User: The target is an HTH hxlR-type domain-containing protein.

Target sequence: MGKARHSRFDCAPGCSVEAAIGLLDGKWKSIILWHLLQEDILRFNELRRRIPNVTQKMLTNQLRELEEDGLILRKVYAQVPPKVEYRLSDLGLTLKPILLALKEWGEDHLDLYGRAKQV

Starting antibody Fv, with heavy and light chains each numbered sequentially: VH: QVQLVQSGAEVKKPGASVKVSCKASGYTSSLGGINWMRQAPGQGLEWMGWIDPFEDKTTYADKFQGRVTFTLDTSISTAYMELSRLRSDDTAVYYCARSIAGPYLGLLGKWGQGTLVTVSS VL: DVVMTQSPLSLPVTLGQPASISCRSSQSLERIAIYSYLHWYLQKPGQSPQLLIYLSSMRDWGVPDRFSGSGSGTDFTLKISRVEAEDVGVYYCMQATNGRPTFGQGTKLEIK

Predicted complex (target, then binder):
Amino acid sequence: MGKARHSRFDCAPGCSVEAAIGLLDGKWKSIILWHLLQEDILRFNELRRRIPNVTQKMLTNQLRELEEDGLILRKVYAQVPPKVEYRLSDLGLTLKPILLALKEWGEDHLDLYGRAKQV
Amino acid sequence: QVQLVQSGAEVKKPGASVKVSCKASGYTSSLGGINWMRQAPGQGLEWMGWIDPFEDKTTYADKFQGRVTFTLDTSISTAYMELSRLRSDDTAVYYCARSIAGPYLGLLGKWGQGTLVTVSS
Amino acid sequence: DVVMTQSPLSLPVTLGQPASISCRSSQSLERIAIYSYLHWYLQKPGQSPQLLIYLSSMRDWGVPDRFSGSGSGTDFTLKISRVEAEDVGVYYCMQATNGRPTFGQGTKLEIK
Repeated sequence: MGKARHSRFDCAPGCSVEAAIGLLDGKWKSIILWHLLQEDILRFNELRRRIPNVTQKMLTNQLRELEEDGLILRKVYAQVPPKVEYRLSDLGLTLKPILLALKEWGEDHLDLYGRAKQV
Repeated sequence: QVQLVQSGAEVKKPGASVKVSCKASGYTSSLGGINWMRQAPGQGLEWMGWIDPFEDKTTYADKFQGRVTFTLDTSISTAYMELSRLRSDDTAVYYCARSIAGPYLGLLGKWGQGTLVTVSS
Repeated sequence: DVVMTQSPLSLPVTLGQPASISCRSSQSLERIAIYSYLHWYLQKPGQSPQLLIYLSSMRDWGVPDRFSGSGSGTDFTLKISRVEAEDVGVYYCMQATNGRPTFGQGTKLEIK
């Protein structure tokens, strides 16, 4: 990508919220981070099995963006077949209470299709 | 869920060595970073050091430098701590614990059940 | 080495009453942003230590909200708003800012 993926902060109140949401932008990033919060280290294929309907290409792209944004760390072991492991960074771990709050809010207020629950 | 299962209690004579194992059990094939602590009877926790194949780093606490060795056998998801030239004051429960998020955070997640090592003549 | 000093070392508490444990470090524990690399563990009788609070104030999964952590820099506090029988054990603070973790001496919480 020729441009930076994220804009610099330079806007009115709420801009920091937009910037933070931008780090989680996309269908798969919050789910990836959730699984890494449940486990210390996961391999690529372990993540793929835990996330239904993600393609290998999409998972690769999402993991790369998370790594570029400093939320996860990646280690490649030179072996056959290659072993690739992922772990949260220090910064990524600070998202834990935020992701827990999102999970609880979703469970309390949304149905299986992501719509507000009937009362 | 990952559990860390340690080897059983050991009785050793002064001057001997002991090797305690710490095996990750459950679904994951990855050990991650493993820290070693000990706790003498009625005493607090003492960090002995850590080994992390993810960071390619091993660090020993100064007090144990030269007497302790950490190794890994990733094929069986097992970490080992070997303490040599045992003394009576090495009698303690030895714990392994899995790191979260690398060495600088130092956060200890899952702990093993502990291994009592008794050093007596 | 960063020295961690806990007080009190022994803490008898009446059930349902609050408890407070202090932890002081010999050096500042701040690193990324405003986070302090100070963690709290509970070792219940006959058990391995378990994580309660990380980064000074963040509760681990499943830790009841009666537990709270606060503080920054060199001075940190763990509070229990209403002590329950299951809270008995030894509480440890631990720092990890220099890649060489050190623990406080422990605070033994007991029910009067």

All structures and outcomes here come from prediction rather than measurement.

The first step puts lysine in place of heavy Thr28, which grazes the target's Ile41 and Glu46 from CDR-H1. What happens?

Advisor: The variant ranks lower than the starting design, which remains the template. The lysine has no reliably predicted position, so its contacts are unknown. An opposite charge nearby, on the target's Glu46, is apparently not enough to favor this long, flexible side chain.

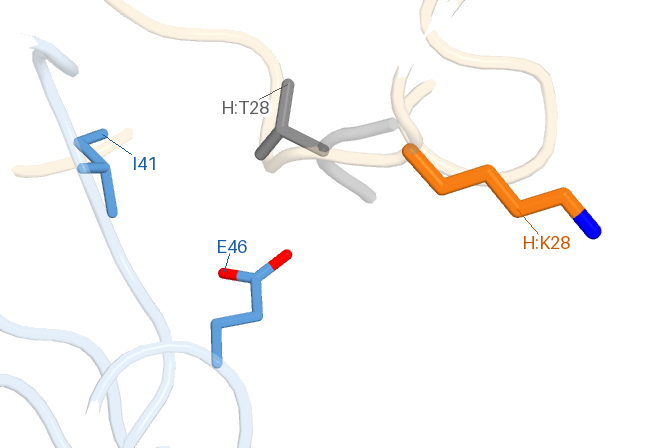
Lysine (orange) in place of heavy Thr28 (gray), with target Ile41 and Glu46 (blue). The close-ups each come from a single predicted structure, whose polar contacts are dashed; a bond that most other predictions lack is treated as absent in the text.

User: Heavy Ser29 hydrogen-bonds to the target's Arg43. What about phenylalanine in its place?

Advisor: That gives a poorer predicted binder, with an uncertain binding geometry. Phenylalanine has no hydroxyl to offer the arginine, and its ring may be too bulky for this polar spot.

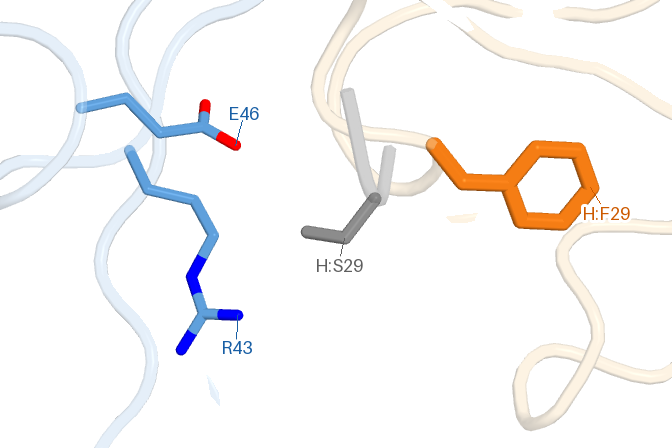
Phenylalanine in place of heavy Ser29, overlaid on the template's pose, with target Arg43 and Glu46.

User: And aspartate in place of heavy Gly32, which lies at the edge of contact with the target's Asp40, Ile41 and Arg87?

Advisor: This mutation is predicted to destabilize the complex. No dependable arrangement emerges, but the added carboxylate could crowd the loop or be repelled by the target's Asp40, outweighing any attraction to Arg87.

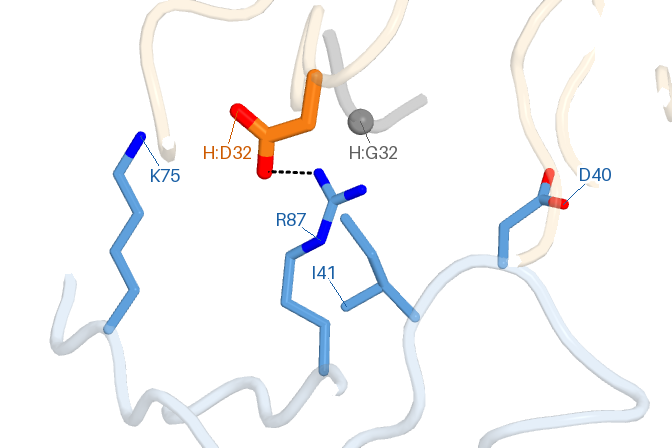
Aspartate in place of heavy Gly32, with target Asp40, Ile41, Lys75 and Arg87.

User: In CDR-H2, heavy Phe54 rests against the target's strand residues Leu73, Arg74, Lys75, Glu85 and Arg87. How does tryptophan do in its place?

Advisor: It ranks lower, and the new ring cannot be placed with confidence. Long charged side chains offer hydrocarbon stems for an aromatic ring to lie on, and this patch may fit a phenyl ring better than the larger indole.

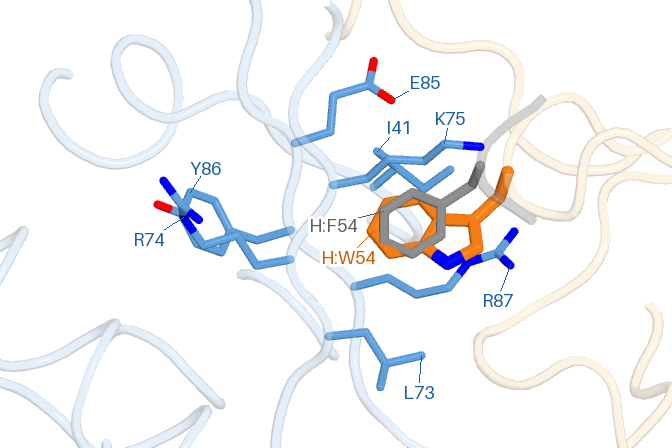
Tryptophan in place of heavy Phe54, with target residues including Leu73, Lys75, Glu85 and Arg87.

User: What comes of serine in place of heavy Gly102, a CDR-H3 residue that just brushes the target's Arg87?

Advisor: It is predicted to stabilize the complex, and this variant becomes the template. The backbone of heavy Ser102 hydrogen-bonds to the target's Asp90, and heavy Leu105 shifts its packing from the target's Leu93 to that same aspartate. Heavy Asp56 loses its salt bridge with target Lys75 in this model, but a better anchor for CDR-H3 at the start of the target helix plausibly outweighs the loss.

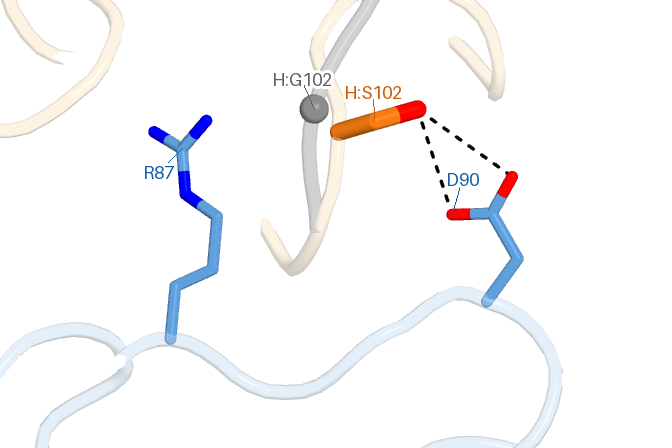
Serine in place of heavy Gly102, with target Arg87 and Asp90.

User: On this template, heavy Phe54 keeps its packing partners and also has a backbone hydrogen bond to target Lys75. What does tryptophan in its place do here?

Advisor: The result is again a poorer predicted binder. Tryptophan retains those contacts and reaches the target's Tyr86 too, while heavy Leu105 comes away from target Asp90. The larger ring may disturb the fit elsewhere, so touching more of the target need not help.

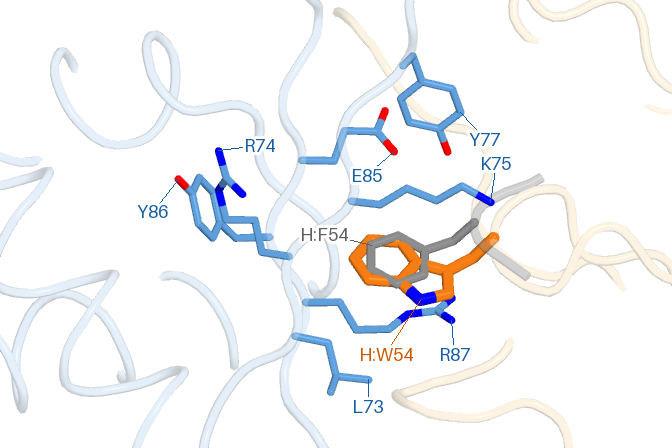
Tryptophan in place of heavy Phe54, with target residues including Lys75, Tyr77, Tyr86 and Arg87.

User: Heavy Ala101 sits in light contact with the target's Arg87, Leu88, Ser89, Asp90 and Leu93. What if arginine takes its place?

Advisor: The variant ranks far lower, with no trustworthy model of how it sits. Target residues surround the alanine's small methyl group, so a long, charged side chain probably lacks room.

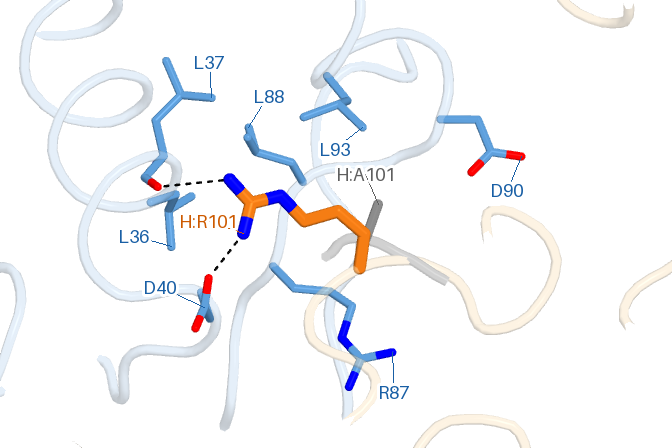
Arginine in place of heavy Ala101, with target residues including Leu37, Asp40, Leu88, Asp90 and Leu93.

User: Light Tyr37, in CDR-L1, hydrogen-bonds to the target's Asp90. How does phenylalanine fare in its place?

Advisor: It is predicted to destabilize the complex greatly. The resulting contacts are uncertain, but the mutation removes only a hydroxyl, which suggests that the hydrogen bond to the target's carboxylate matters a great deal.

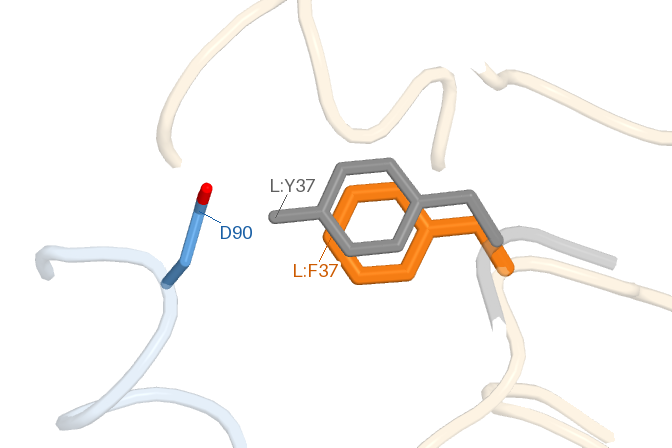
Phenylalanine in place of light Tyr37, with target Asp90.

User: The next step puts alanine in place of heavy Gly33, which only skims the target's Arg87. What is the outcome?

Advisor: This is a better predicted binder, and the mutation joins heavy Ser102 in the template. The alanine itself still makes little contact with that arginine. Elsewhere, heavy Ser30 now packs against target Glu85, while heavy Pro53 gains a backbone hydrogen bond to target Lys75 and leans on target Tyr77. The benefit looks indirect: alanine is less flexible than glycine and may settle the neighboring loops.

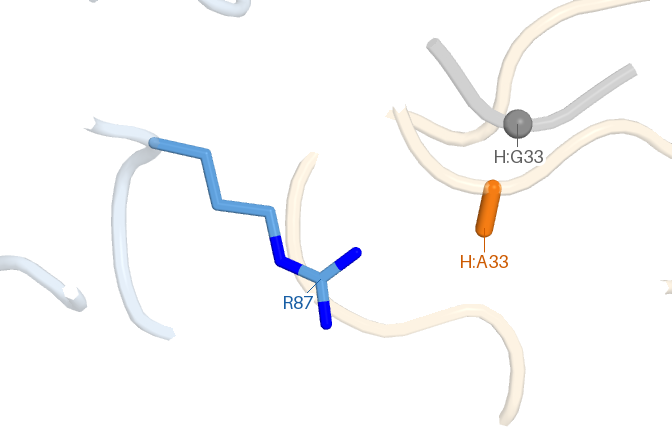
Alanine in place of heavy Gly33, with target Arg87.

User: Heavy Ser30 now nestles against the target's Ile41 and Glu85, hydrogen-bonding to the glutamate. What about asparagine in its place?

Advisor: That ranks far below the template, and its placement is unresolved. Asparagine can also donate hydrogen bonds, but its larger amide probably cannot match the hydroxyl's geometry in this close space.

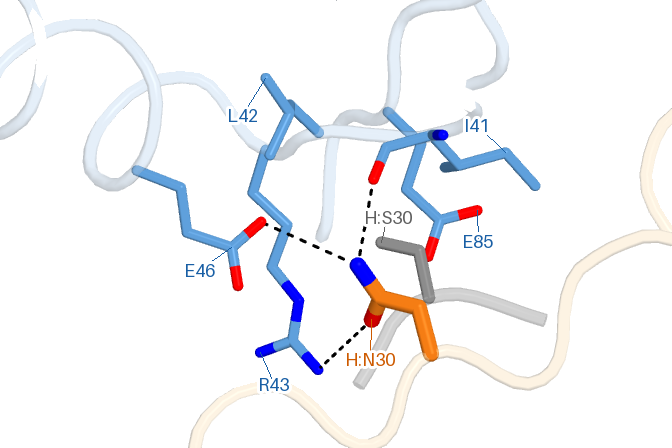
Asparagine in place of heavy Ser30, with target residues including Ile41, Arg43 and Glu85.

User: How about glutamine in place of heavy Pro103, which has only a glancing contact with the target's Arg87?

Advisor: Glutamine makes a poorer predicted binder. Its own contact stays marginal. Heavy Ser29 gains a backbone hydrogen bond to target Glu46, but heavy Pro53 loses its bond to target Lys75, and heavy Thr74 no longer rests on target Tyr77. The longer side chain may shift how the heavy chain meets the strands.

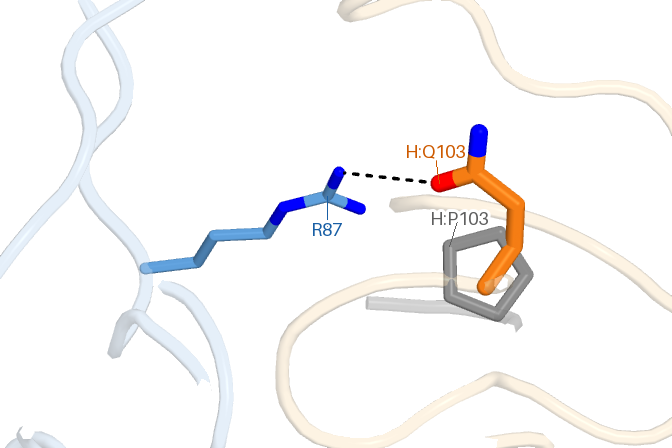
Glutamine in place of heavy Pro103, with target Arg87.

User: Heavy Asp52 forms a salt bridge with the target's Arg87. What happens with methionine in its place?

Advisor: The mutation is predicted to destabilize the complex severely. There is no reliable structure to inspect, but neutral methionine cannot form the salt bridge, and the arginine likely loses an important partner.

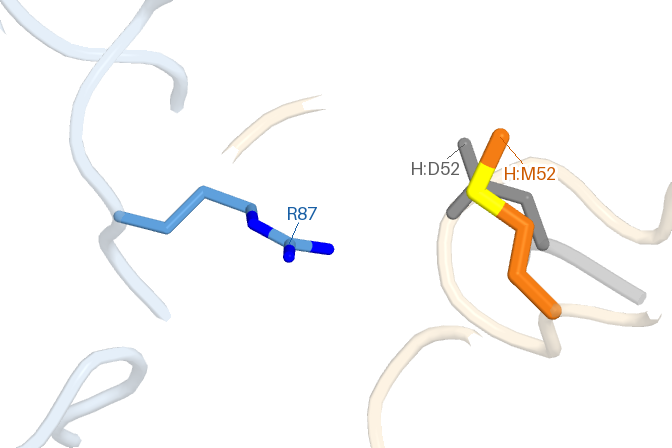
Methionine in place of heavy Asp52, with target Arg87.

User: Back at heavy Pro103, with its faint contact to target Arg87, what does serine do in its place?

Advisor: It ranks about level with the template, which keeps proline. Serine scarcely reaches the arginine either. Heavy Glu55 gains a salt bridge and heavy Ala101 a backbone hydrogen bond, both to target Arg87, and light Tyr54 meets target Leu93, while heavy Ser30 loses its packing against target Glu85. These shifts may balance out. The proline ring seems dispensable, so glutamine's trouble more likely came from its own side chain.

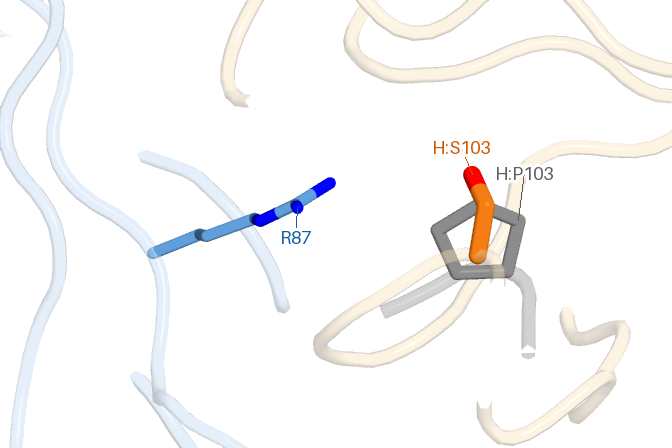
Serine in place of heavy Pro103, with target Arg87.

User: And isoleucine in place of heavy Leu107, which lightly touches the target's Leu93?

Advisor: This variant ranks higher and becomes the template. The direct contact remains slight. Heavy Phe54 now reaches target Tyr86, and light Tyr54 packs against target Leu93 and hydrogen-bonds to target Lys96. Meanwhile heavy Tyr27, Arg98 and Ala101 lose packing against the target's Arg50, Ile41 and Asp90, respectively. Branching closer to the backbone may reshape CDR-H3, though the isoleucine's own contacts do not explain the gain.

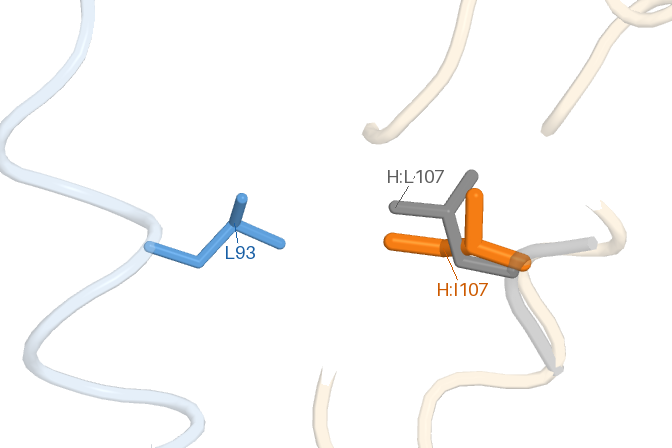
Isoleucine in place of heavy Leu107, with target Leu93.

User: Heavy Ser30 still lies against target Ile41 and Glu85, with its hydrogen bond to the latter. What if arginine takes its place?

Advisor: It is a much poorer predicted binder, without a convincing bound arrangement. Arginine could in principle pair with the glutamate, but this result and the one for asparagine both suggest that the site needs a small side chain.

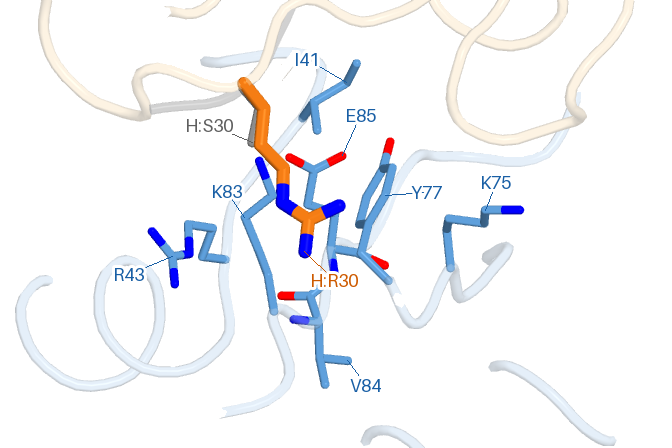
Arginine in place of heavy Ser30, overlaid on the template's pose, with target residues including Ile41, Arg43 and Glu85.

User: In the current template, heavy Asp56 has its salt bridge with target Lys75 again. How does glutamine do in its place?

Advisor: It ranks far lower. Glutamine hydrogen-bonds to the lysine and lies against it, but the charge pairing is gone, as is the backbone bond from heavy Pro53 to the same lysine. A neutral amide appears to be a poor substitute for the carboxylate.

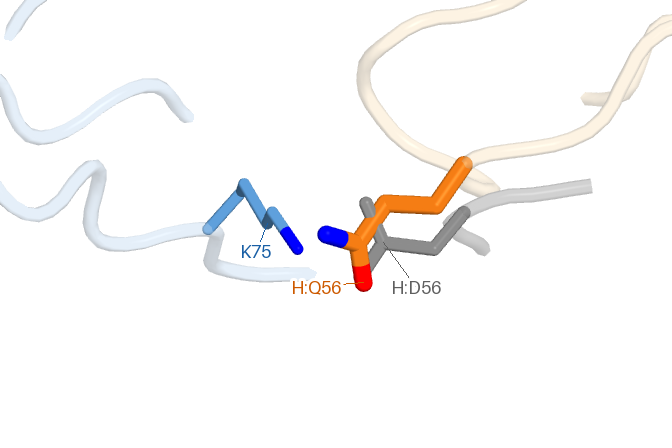
Glutamine in place of heavy Asp56, with target Lys75.

User: What about tyrosine in place of heavy Ala101, which now packs against the target's Leu93?

Advisor: Tyrosine is predicted to destabilize the complex by a wide margin. It contacts the target's Leu37, Leu88 and Leu93, hydrogen-bonds to the backbone of that Leu37, and bonds through its own backbone to target Asp40. Heavy Glu55 also pairs with target Arg87, and light Ile34 meets target Thr94. However, heavy Ser30 and Thr74 lose packing against target Glu85 and Tyr77, respectively, and heavy Pro53 loses its bond to target Lys75. As with arginine, bulk is the likely problem, here perhaps levering the heavy chain away from the strands.

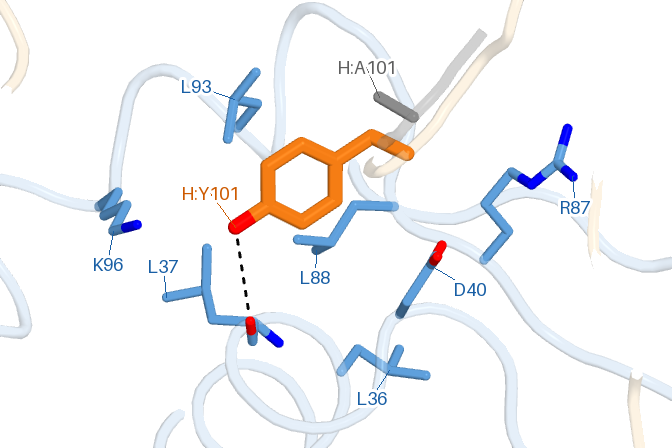
Tyrosine in place of heavy Ala101, with target residues including Leu37, Asp40, Leu88 and Leu93.

User: Which design ranks highest overall?

Advisor: It is the one with serine in place of heavy Gly102, alanine in place of heavy Gly33 and isoleucine in place of heavy Leu107. It ranks far higher than the start, and its interface is predicted with moderate confidence.

Final sequence: VH: QVQLVQSGAEVKKPGASVKVSCKASGYTSSLGAINWMRQAPGQGLEWMGWIDPFEDKTTYADKFQGRVTFTLDTSISTAYMELSRLRSDDTAVYYCARSIASPYLGILGKWGQGTLVTVSS VL: DVVMTQSPLSLPVTLGQPASISCRSSQSLERIAIYSYLHWYLQKPGQSPQLLIYLSSMRDWGVPDRFSGSGSGTDFTLKISRVEAEDVGVYYCMQATNGRPTFGQGTKLEIK

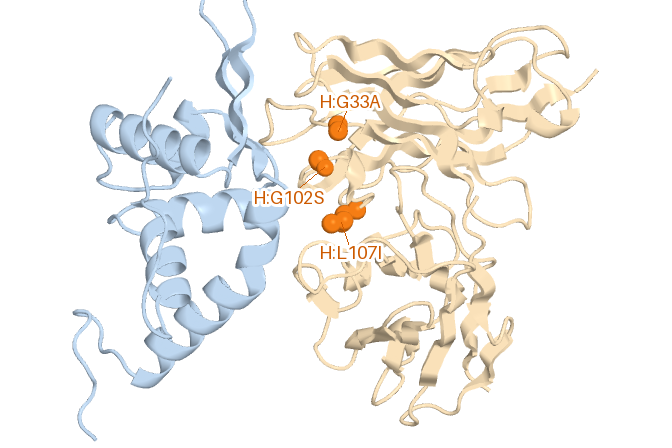
The whole final complex, with the target in pale blue, the binder in pale orange and the side chains that differ from the start as orange spheres.

User: What does this target want from a binder?

Advisor: Along the target's strands, the predictions favor carboxylates at heavy 52 and 56 to pair with target Arg87 and Lys75, phenylalanine at heavy 54 to cover the adjoining patch, and a small hydroxyl at heavy 30 for target Glu85. Heavy Arg98 adds a salt bridge to the target's loop residue Asp40.

On the helical side, they favor hydrogen bonds to target Asp90 from heavy Ser102 and light Tyr37. Nonpolar and aromatic side chains complete the modelled interface: heavy Ile100, heavy Ala101 and light Tyr54 around target Leu93, light Ile32 and Tyr35 on target Thr94, and light Trp61 against target Trp34, Leu37 and Leu100.

They also favor modest changes just behind the contact surface, namely alanine at heavy 33 and isoleucine at heavy 107. They disfavor removing the charged or hydroxyl partners of the target's polar residues, and adding bulk at heavy 28, 29, 30, 32, 54 or 101, even when the larger side chain makes more contacts of its own.